Side-chain changes in a minibinder for a bacterial ArsR family regulator

The starting design was a helical minibinder of 73 residues, modelled against an ArsR family transcriptional regulator. It lay with its fourth helix across a largely hydrophobic patch of the target, while its second and third helices met the patch's more polar rim. None of these binders was made or tested, and all structures and binding effects were computed.

Target sequence: MLEGVLGNINKERVLVYLIARGDGYPREIAAFFNAPLTPIQKQAENLESAGVLYSRFVGRSRVYALNPRCVYINELTALINRILEFYPEDIYDALMNNRRRPRKPEKPLKLTRANG

Starting binder: QSKKEKVLELARRLAKDPGNTELIKEFFRFIADNAGDPEIVRIASELLAELTEKMSPEEIRALLSAIIFLFTD

Backbone model:
Amino acid sequence: MLEGVLGNINKERVLVYLIARGDGYPREIAAFFNAPLTPIQKQAENLESAGVLYSRFVGRSRVYALNPRCVYINELTALINRILEFYPEDIYDALMNNRRRPRKPEKPLKLTRANG
Amino acid sequence: QSKKEKVLELARRLAKDPGNTELIKEFFRFIADNAGDPEIVRIASELLAELTEKMSPEEIRALLSAIIFLFTD
Repeated sequence: MLEGVLGNINKERVLVYLIARGDGYPREIAAFFNAPLTPIQKQAENLESAGVLYSRFVGRSRVYALNPRCVYINELTALINRILEFYPEDIYDALMNNRRRPRKPEKPLKLTRANG
Repeated sequence: QSKKEKVLELARRLAKDPGNTELIKEFFRFIADNAGDPEIVRIASELLAELTEKMSPEEIRALLSAIIFLFTD
């Protein structure tokens, strides 16, 4: 399932992480998914070459984020968010729980429409 | 055929065959070709959101692959 039509599970992993967290280093992405660093790094570089991501240096480390100048970035984000609704709840909660704070009833971190 | 009618036709065809890679490519090529027209991009985005409400995860992954293939081939 995670290898689906994206043709590379690590490409999906990079996208879901960055959409959920905003930005990230390849090492953080690899650690989150318990994946080897080199394939994650390769997919982040490929997505940047395609204009989907951009990167910047923070100190000596390269951090990636979604490229707001990508003409279809909103559509891609919407599709990834739809896929995230099918992720196991524990993985979804772990992705979204990068900021611990009191619950906000009006804006839950989950994106499913049935989350009452 | 106006741009609005074209995007509506593509969305209807895609709704009937959501795994059709060629339709997916055509739809997103249309968005890319019309990136300078915010109204058409907005309409296409709204249509896509409606389409994906009913799609399976496999169908959504087919859309993602087509988008990535179109721009990373």

Binder I60, L63 and L64 together covered target L76, L79, I80 and I83. At the rim, binder R61 formed a salt bridge with target E12, and binder S45 hydrogen-bonded to target E75. Each mutant was built from and compared with the best design so far, called the reference. Changes always refer to binder positions.

The first mutant, A32E, replaced a helix 2 alanine that only grazed target V71. It appeared to have no effect on predicted binding. The pose shifted, the glutamate brushed target Y72, and binder F28 gained a backbone hydrogen bond with that tyrosine. Position 32 was probably too peripheral for a charge to matter.

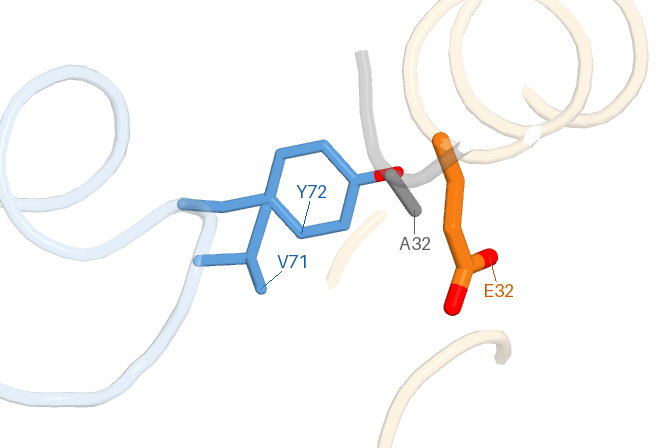
A32E beside target V71 and Y72, with the old side chain gray, the new one orange and target residues blue. Dashes in these pictures mark polar contacts in a single prediction; the text counts only contacts that most of the models share.

I68F put an aromatic ring in helix 4, where isoleucine had rested on target K11. The mutant was predicted to bind no differently. The ring kept that contact and also reached target L15, L47 and L76, so there seemed to be room for it, but extra contacts alone did not bring a gain.

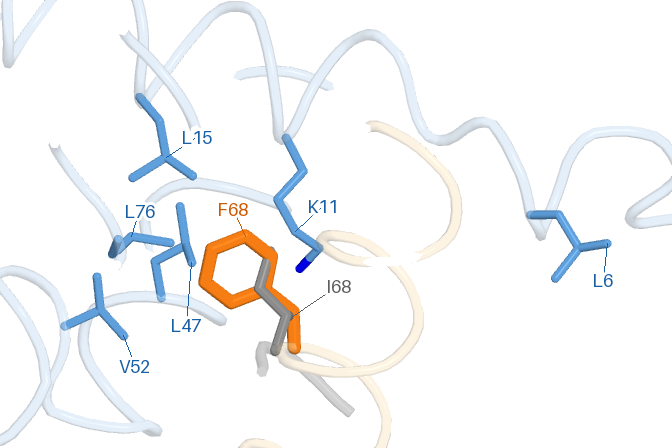
I68F among target K11, L15, L47 and L76.

P57E replaced the proline at the start of helix 4, which leaned on target F86. What it did to computed binding was essentially nothing. Glutamate still met target F86, binder I60 joined it there, binder L64 reached target E12, and binder T52 left target L79. Glutamate generally suits the first turn of a helix, which may explain the tolerance.

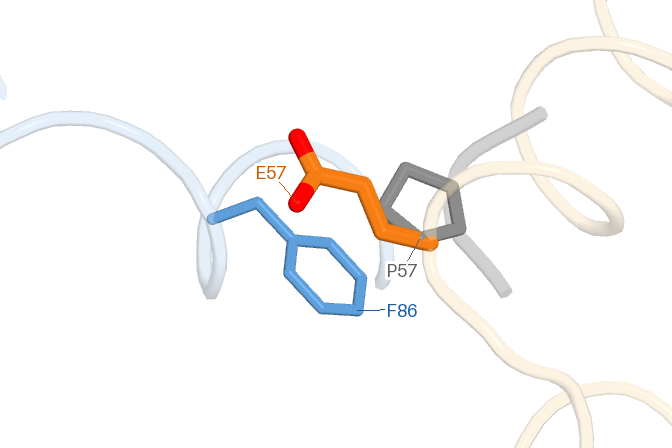
P57E next to target F86.

L64M altered a central helix 4 leucine that touched target L76, L79, I80 and I83. Predicted binding stayed flat. Methionine kept all but target L79, and binder I60 lost touch with target R82. One flexible hydrophobic side chain could apparently stand in for another.

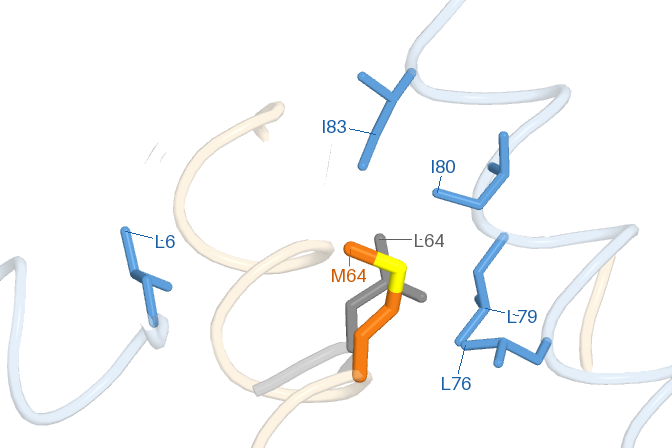
L64M against target L76, L79, I80 and I83.

S45L removed the helix 3 serine that packed against and hydrogen-bonded to target E75. It appeared to impair predicted binding, and no reliable pose emerged. Leucine cannot replace a hydroxyl as the partner of a carboxylate, and its bulk may also have crowded the rim.

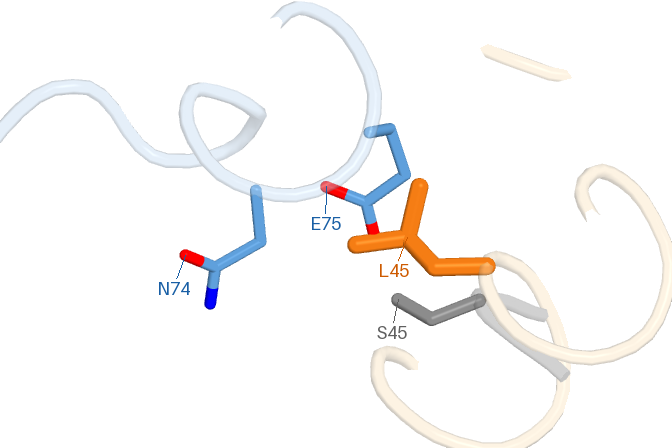
S45L near target N74 and E75, with the two designs superimposed.

A32N returned to the alanine at the edge of target V71. This mutant was expected to bind about as well as the reference. Asparagine made the same glancing contact, although binder I60 lost target R82. As with glutamate, the position seemed to contribute little.

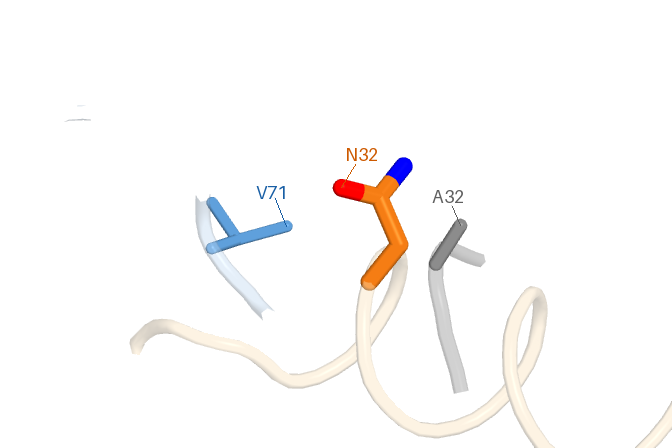
A32N beside target V71.

R61E reversed the charge of the helix 4 arginine that paired with target E12 and lay against target V5 and I83. Its computed effect was to reduce binding, leaving the pose uncertain. The likely cause was the loss of the salt bridge, with two carboxylates now close enough to repel.

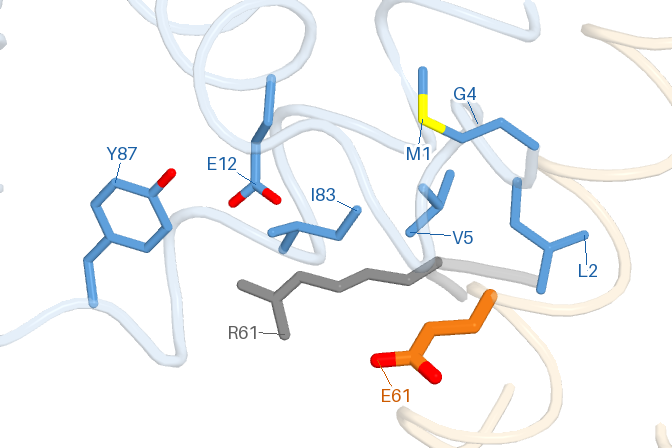
R61E with target V5, E12 and I83.

T52W enlarged a helix 3 threonine that sat on target L79 and made a backbone hydrogen bond with target R82. Predicted binding went down, and the mutant could not be placed with confidence. The indole was probably too large for a spot where the two chains came so close.

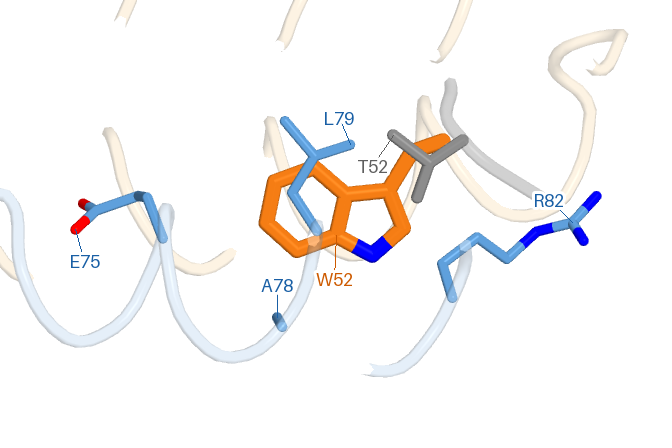
T52W near target A78, L79 and R82.

The next mutant combined A35S, R61L and F71L. The loop alanine had touched target V71, the arginine had paired with target E12, and the helix 4 phenylalanine had rested on target Y72. Together they appeared to impair modelled binding, with no dependable pose. Losing the salt bridge again was a plausible cause, but the three effects could not be separated.

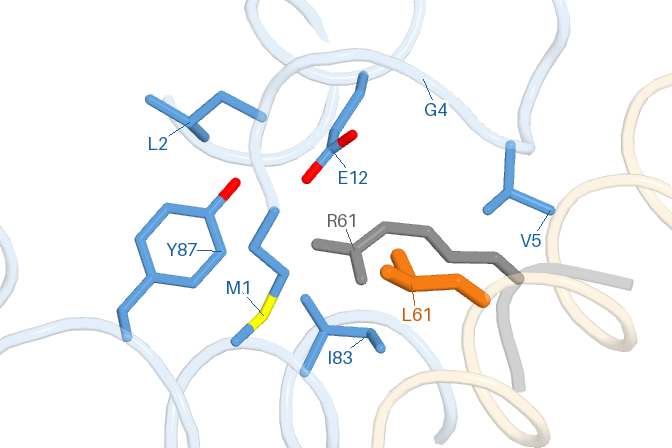
R61L with target V5, E12 and I83.

I67V shortened a helix 4 isoleucine that lay against target Y72. The binder was predicted to hold the target no differently. Valine kept the contact, while binder T52 and L64 both lost target L79. Removing one carbon seemed tolerable in this setting.

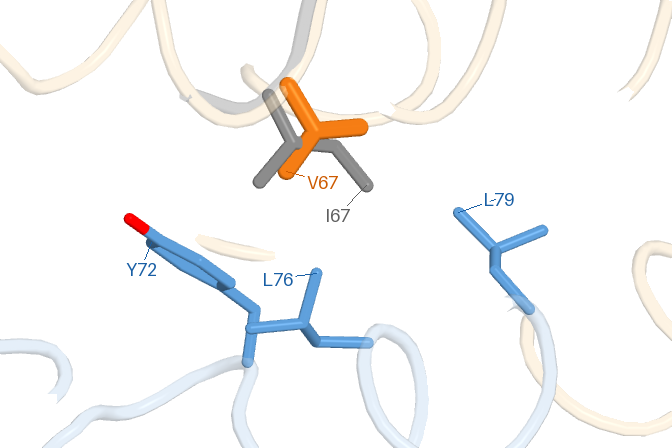
I67V near target Y72, L76 and L79.

L48Y, A62Y and L64V came together. Binder L48, in helix 3, had touched target E75 and L79, binder A62 had skimmed target V5, and binder L64 had sat in the central patch. The set did essentially nothing to predicted binding. Binder Y48 kept both contacts and hydrogen-bonded to the backbone of target E75, binder Y62 found no lasting partner, and binder V64 no longer reached target I83. A gain and a loss may have cancelled.

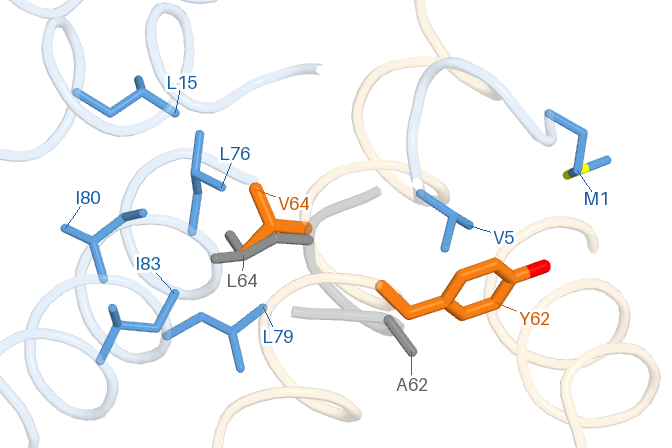
L64V and A62Y with target V5, L76, L79, I80 and I83.

L48F changed only the leucine lying on target E75 and L79. Predicted binding went up, and this mutant became the reference. Phenylalanine kept the same partners, the pose shifted, and binder T72 left target A50. The broader ring may have covered target L79 and the nonpolar stem of target E75 more fully, though the contacts alone did not explain the gain.

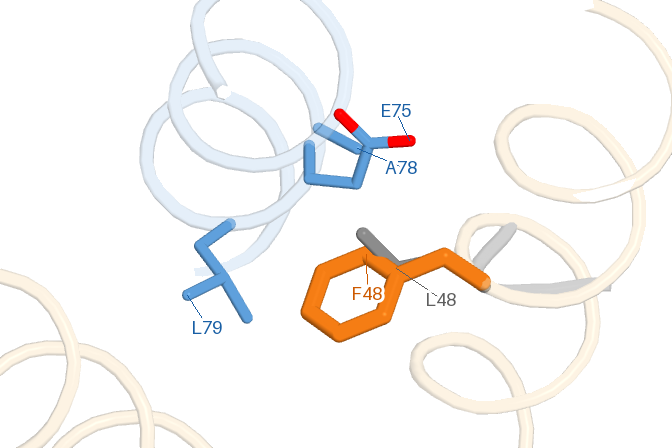
L48F against target E75, A78 and L79, with the two designs superimposed.

F48R then put a positive charge in place of that ring on target E75 and L79. It appeared to impair predicted binding severely, and no credible pose remained. A nearby glutamate might seem to invite arginine, but this position probably needed a hydrophobic face to lay over target L79.

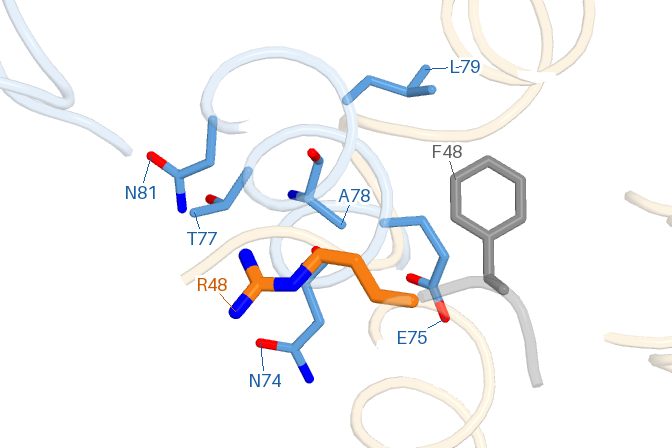
F48R near target E75, A78 and L79, with the two designs superimposed.

I60A trimmed the helix 4 isoleucine that, in the reference, touched target R82 and I83. The mutant was predicted to bind far better and became the reference, carrying L48F along. Alanine touched only target I83, but binder T52 gained target A78, and binder M55 settled on target L79 and made a backbone hydrogen bond with target R82. The isoleucine had probably acted as a wedge, keeping the end of helix 3 and the following loop from closing onto the target.

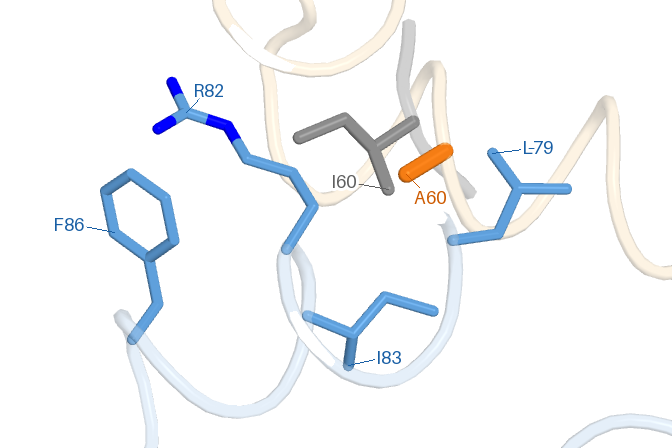
I60A with target L79, R82, I83 and F86.

P57L, I67L and F71A were made together along helix 4. The proline had touched target F86, the isoleucine target Y72 and L76, and the phenylalanine target Y72. Their computed effect was to improve binding, and all three entered the reference. Binder L57 added target I83, binder L67 added target E75, and binder A71 still met target Y72. Elsewhere, binder T52 gained packing with target R82, while binder R61 packed less on target E12 and binder L64 left target L79. The helix may have seated better, but no single change could be credited.

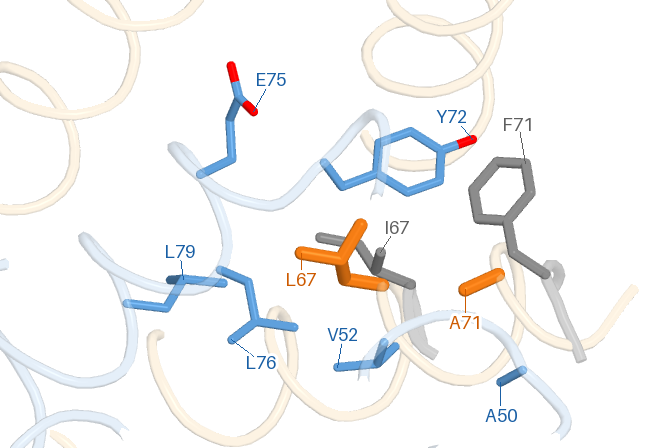
I67L and F71A near target Y72, E75, L76 and L79.

A60E placed a carboxylate where alanine touched target I83. Predicted binding fell sharply, and the model found no settled pose. Although target R82 lay nearby, glutamate probably restored unwelcome bulk and pushed a charge against hydrophobic residues.

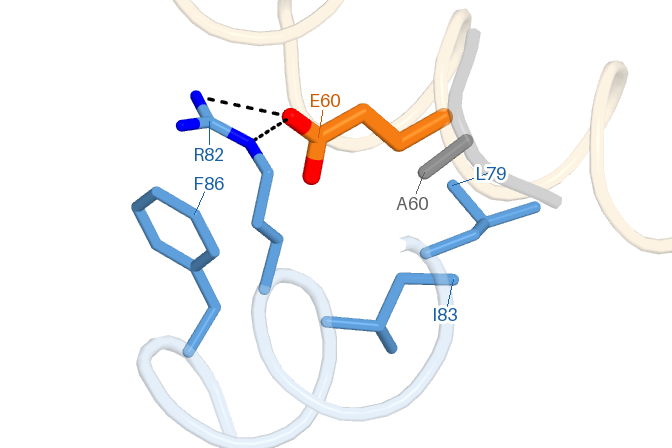
A60E with target L79, R82, I83 and F86.

L63K, L67V and A71G also came as a set in helix 4. Binder L63 had covered target L79, binder L67 target Y72, E75 and L76, and binder A71 target Y72. The set appeared to impair predicted binding greatly, leaving no trustworthy pose. Valine had been tolerated earlier, so lysine on the hydrophobic patch or glycine loosening the helix were likelier causes, though neither was isolated.

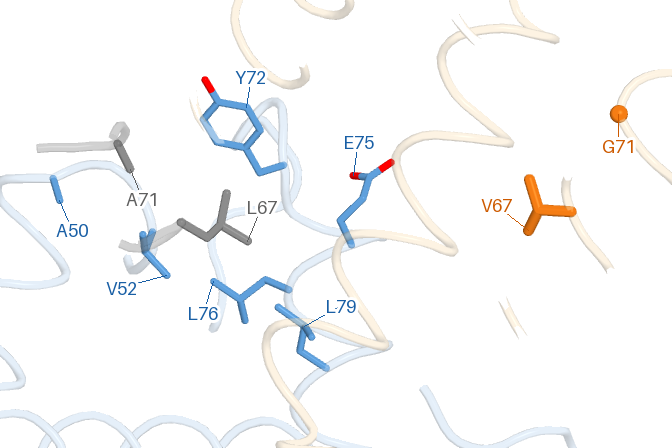
L67V and A71G near target Y72, E75 and L76, with the two designs superimposed.

S56A, L63N and L67S replaced a loop serine that grazed target F86 and the same two leucines over target Y72, E75, L76 and L79. This mutant was predicted to bind far worse, and its placement was uncertain. Polar side chains probably covered the patch poorly, although losing a serine that could cap helix 4 may also have contributed.

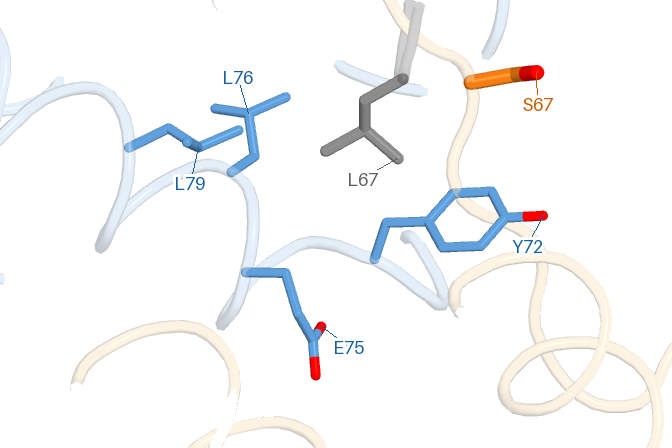
L67S near target Y72, E75, L76 and L79, with the two designs superimposed.

L57I swapped the leucine on target I83 and F86 for its isomer. It did essentially nothing to computed binding, so the reference stood. Isoleucine kept only target F86, and binder L64 exchanged target I83 for target L15. This end of the helix seemed to accept several shapes.

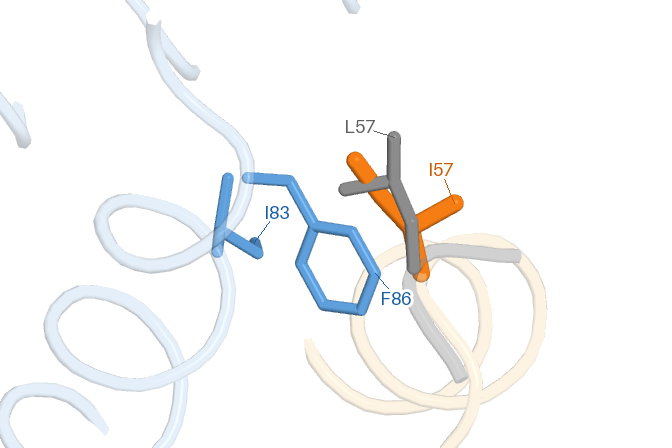
L57I beside target I83 and F86.

The best design overall therefore carried L48F, P57L, I60A, I67L and F71A. It was predicted to bind far better than the start, with a confidently modelled interface.

Final binder: QSKKEKVLELARRLAKDPGNTELIKEFFRFIADNAGDPEIVRIASELFAELTEKMSLEEARALLSALIFLATD

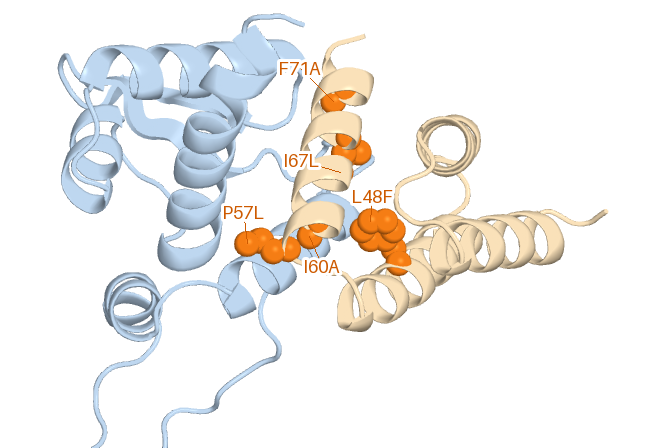
The final complex, with the target pale blue, the binder pale orange and the side chains that differ from the start as orange spheres.

Taken together, the predictions favored close hydrophobic cover of target Y72, L76, L79, I80 and I83. On the binder, that meant phenylalanine at 48, nonpolar side chains such as leucine at 63, 64 and 67, and a small alanine at 60, which seemed to let binder T52 and M55 close in. Leucine at 57 and alanine at 71 were supported only as part of a set. At the rim, the predictions favored arginine at 61 facing target E12 and serine at 45 beside target E75, while binder positions 32, 57 and 68 tolerated variation. They argued against bulk at 45, 52 and 60, an acid at 61, charges at 48 or 60 even with an opposite charge nearby, and, less certainly, polar side chains at 63 and 67.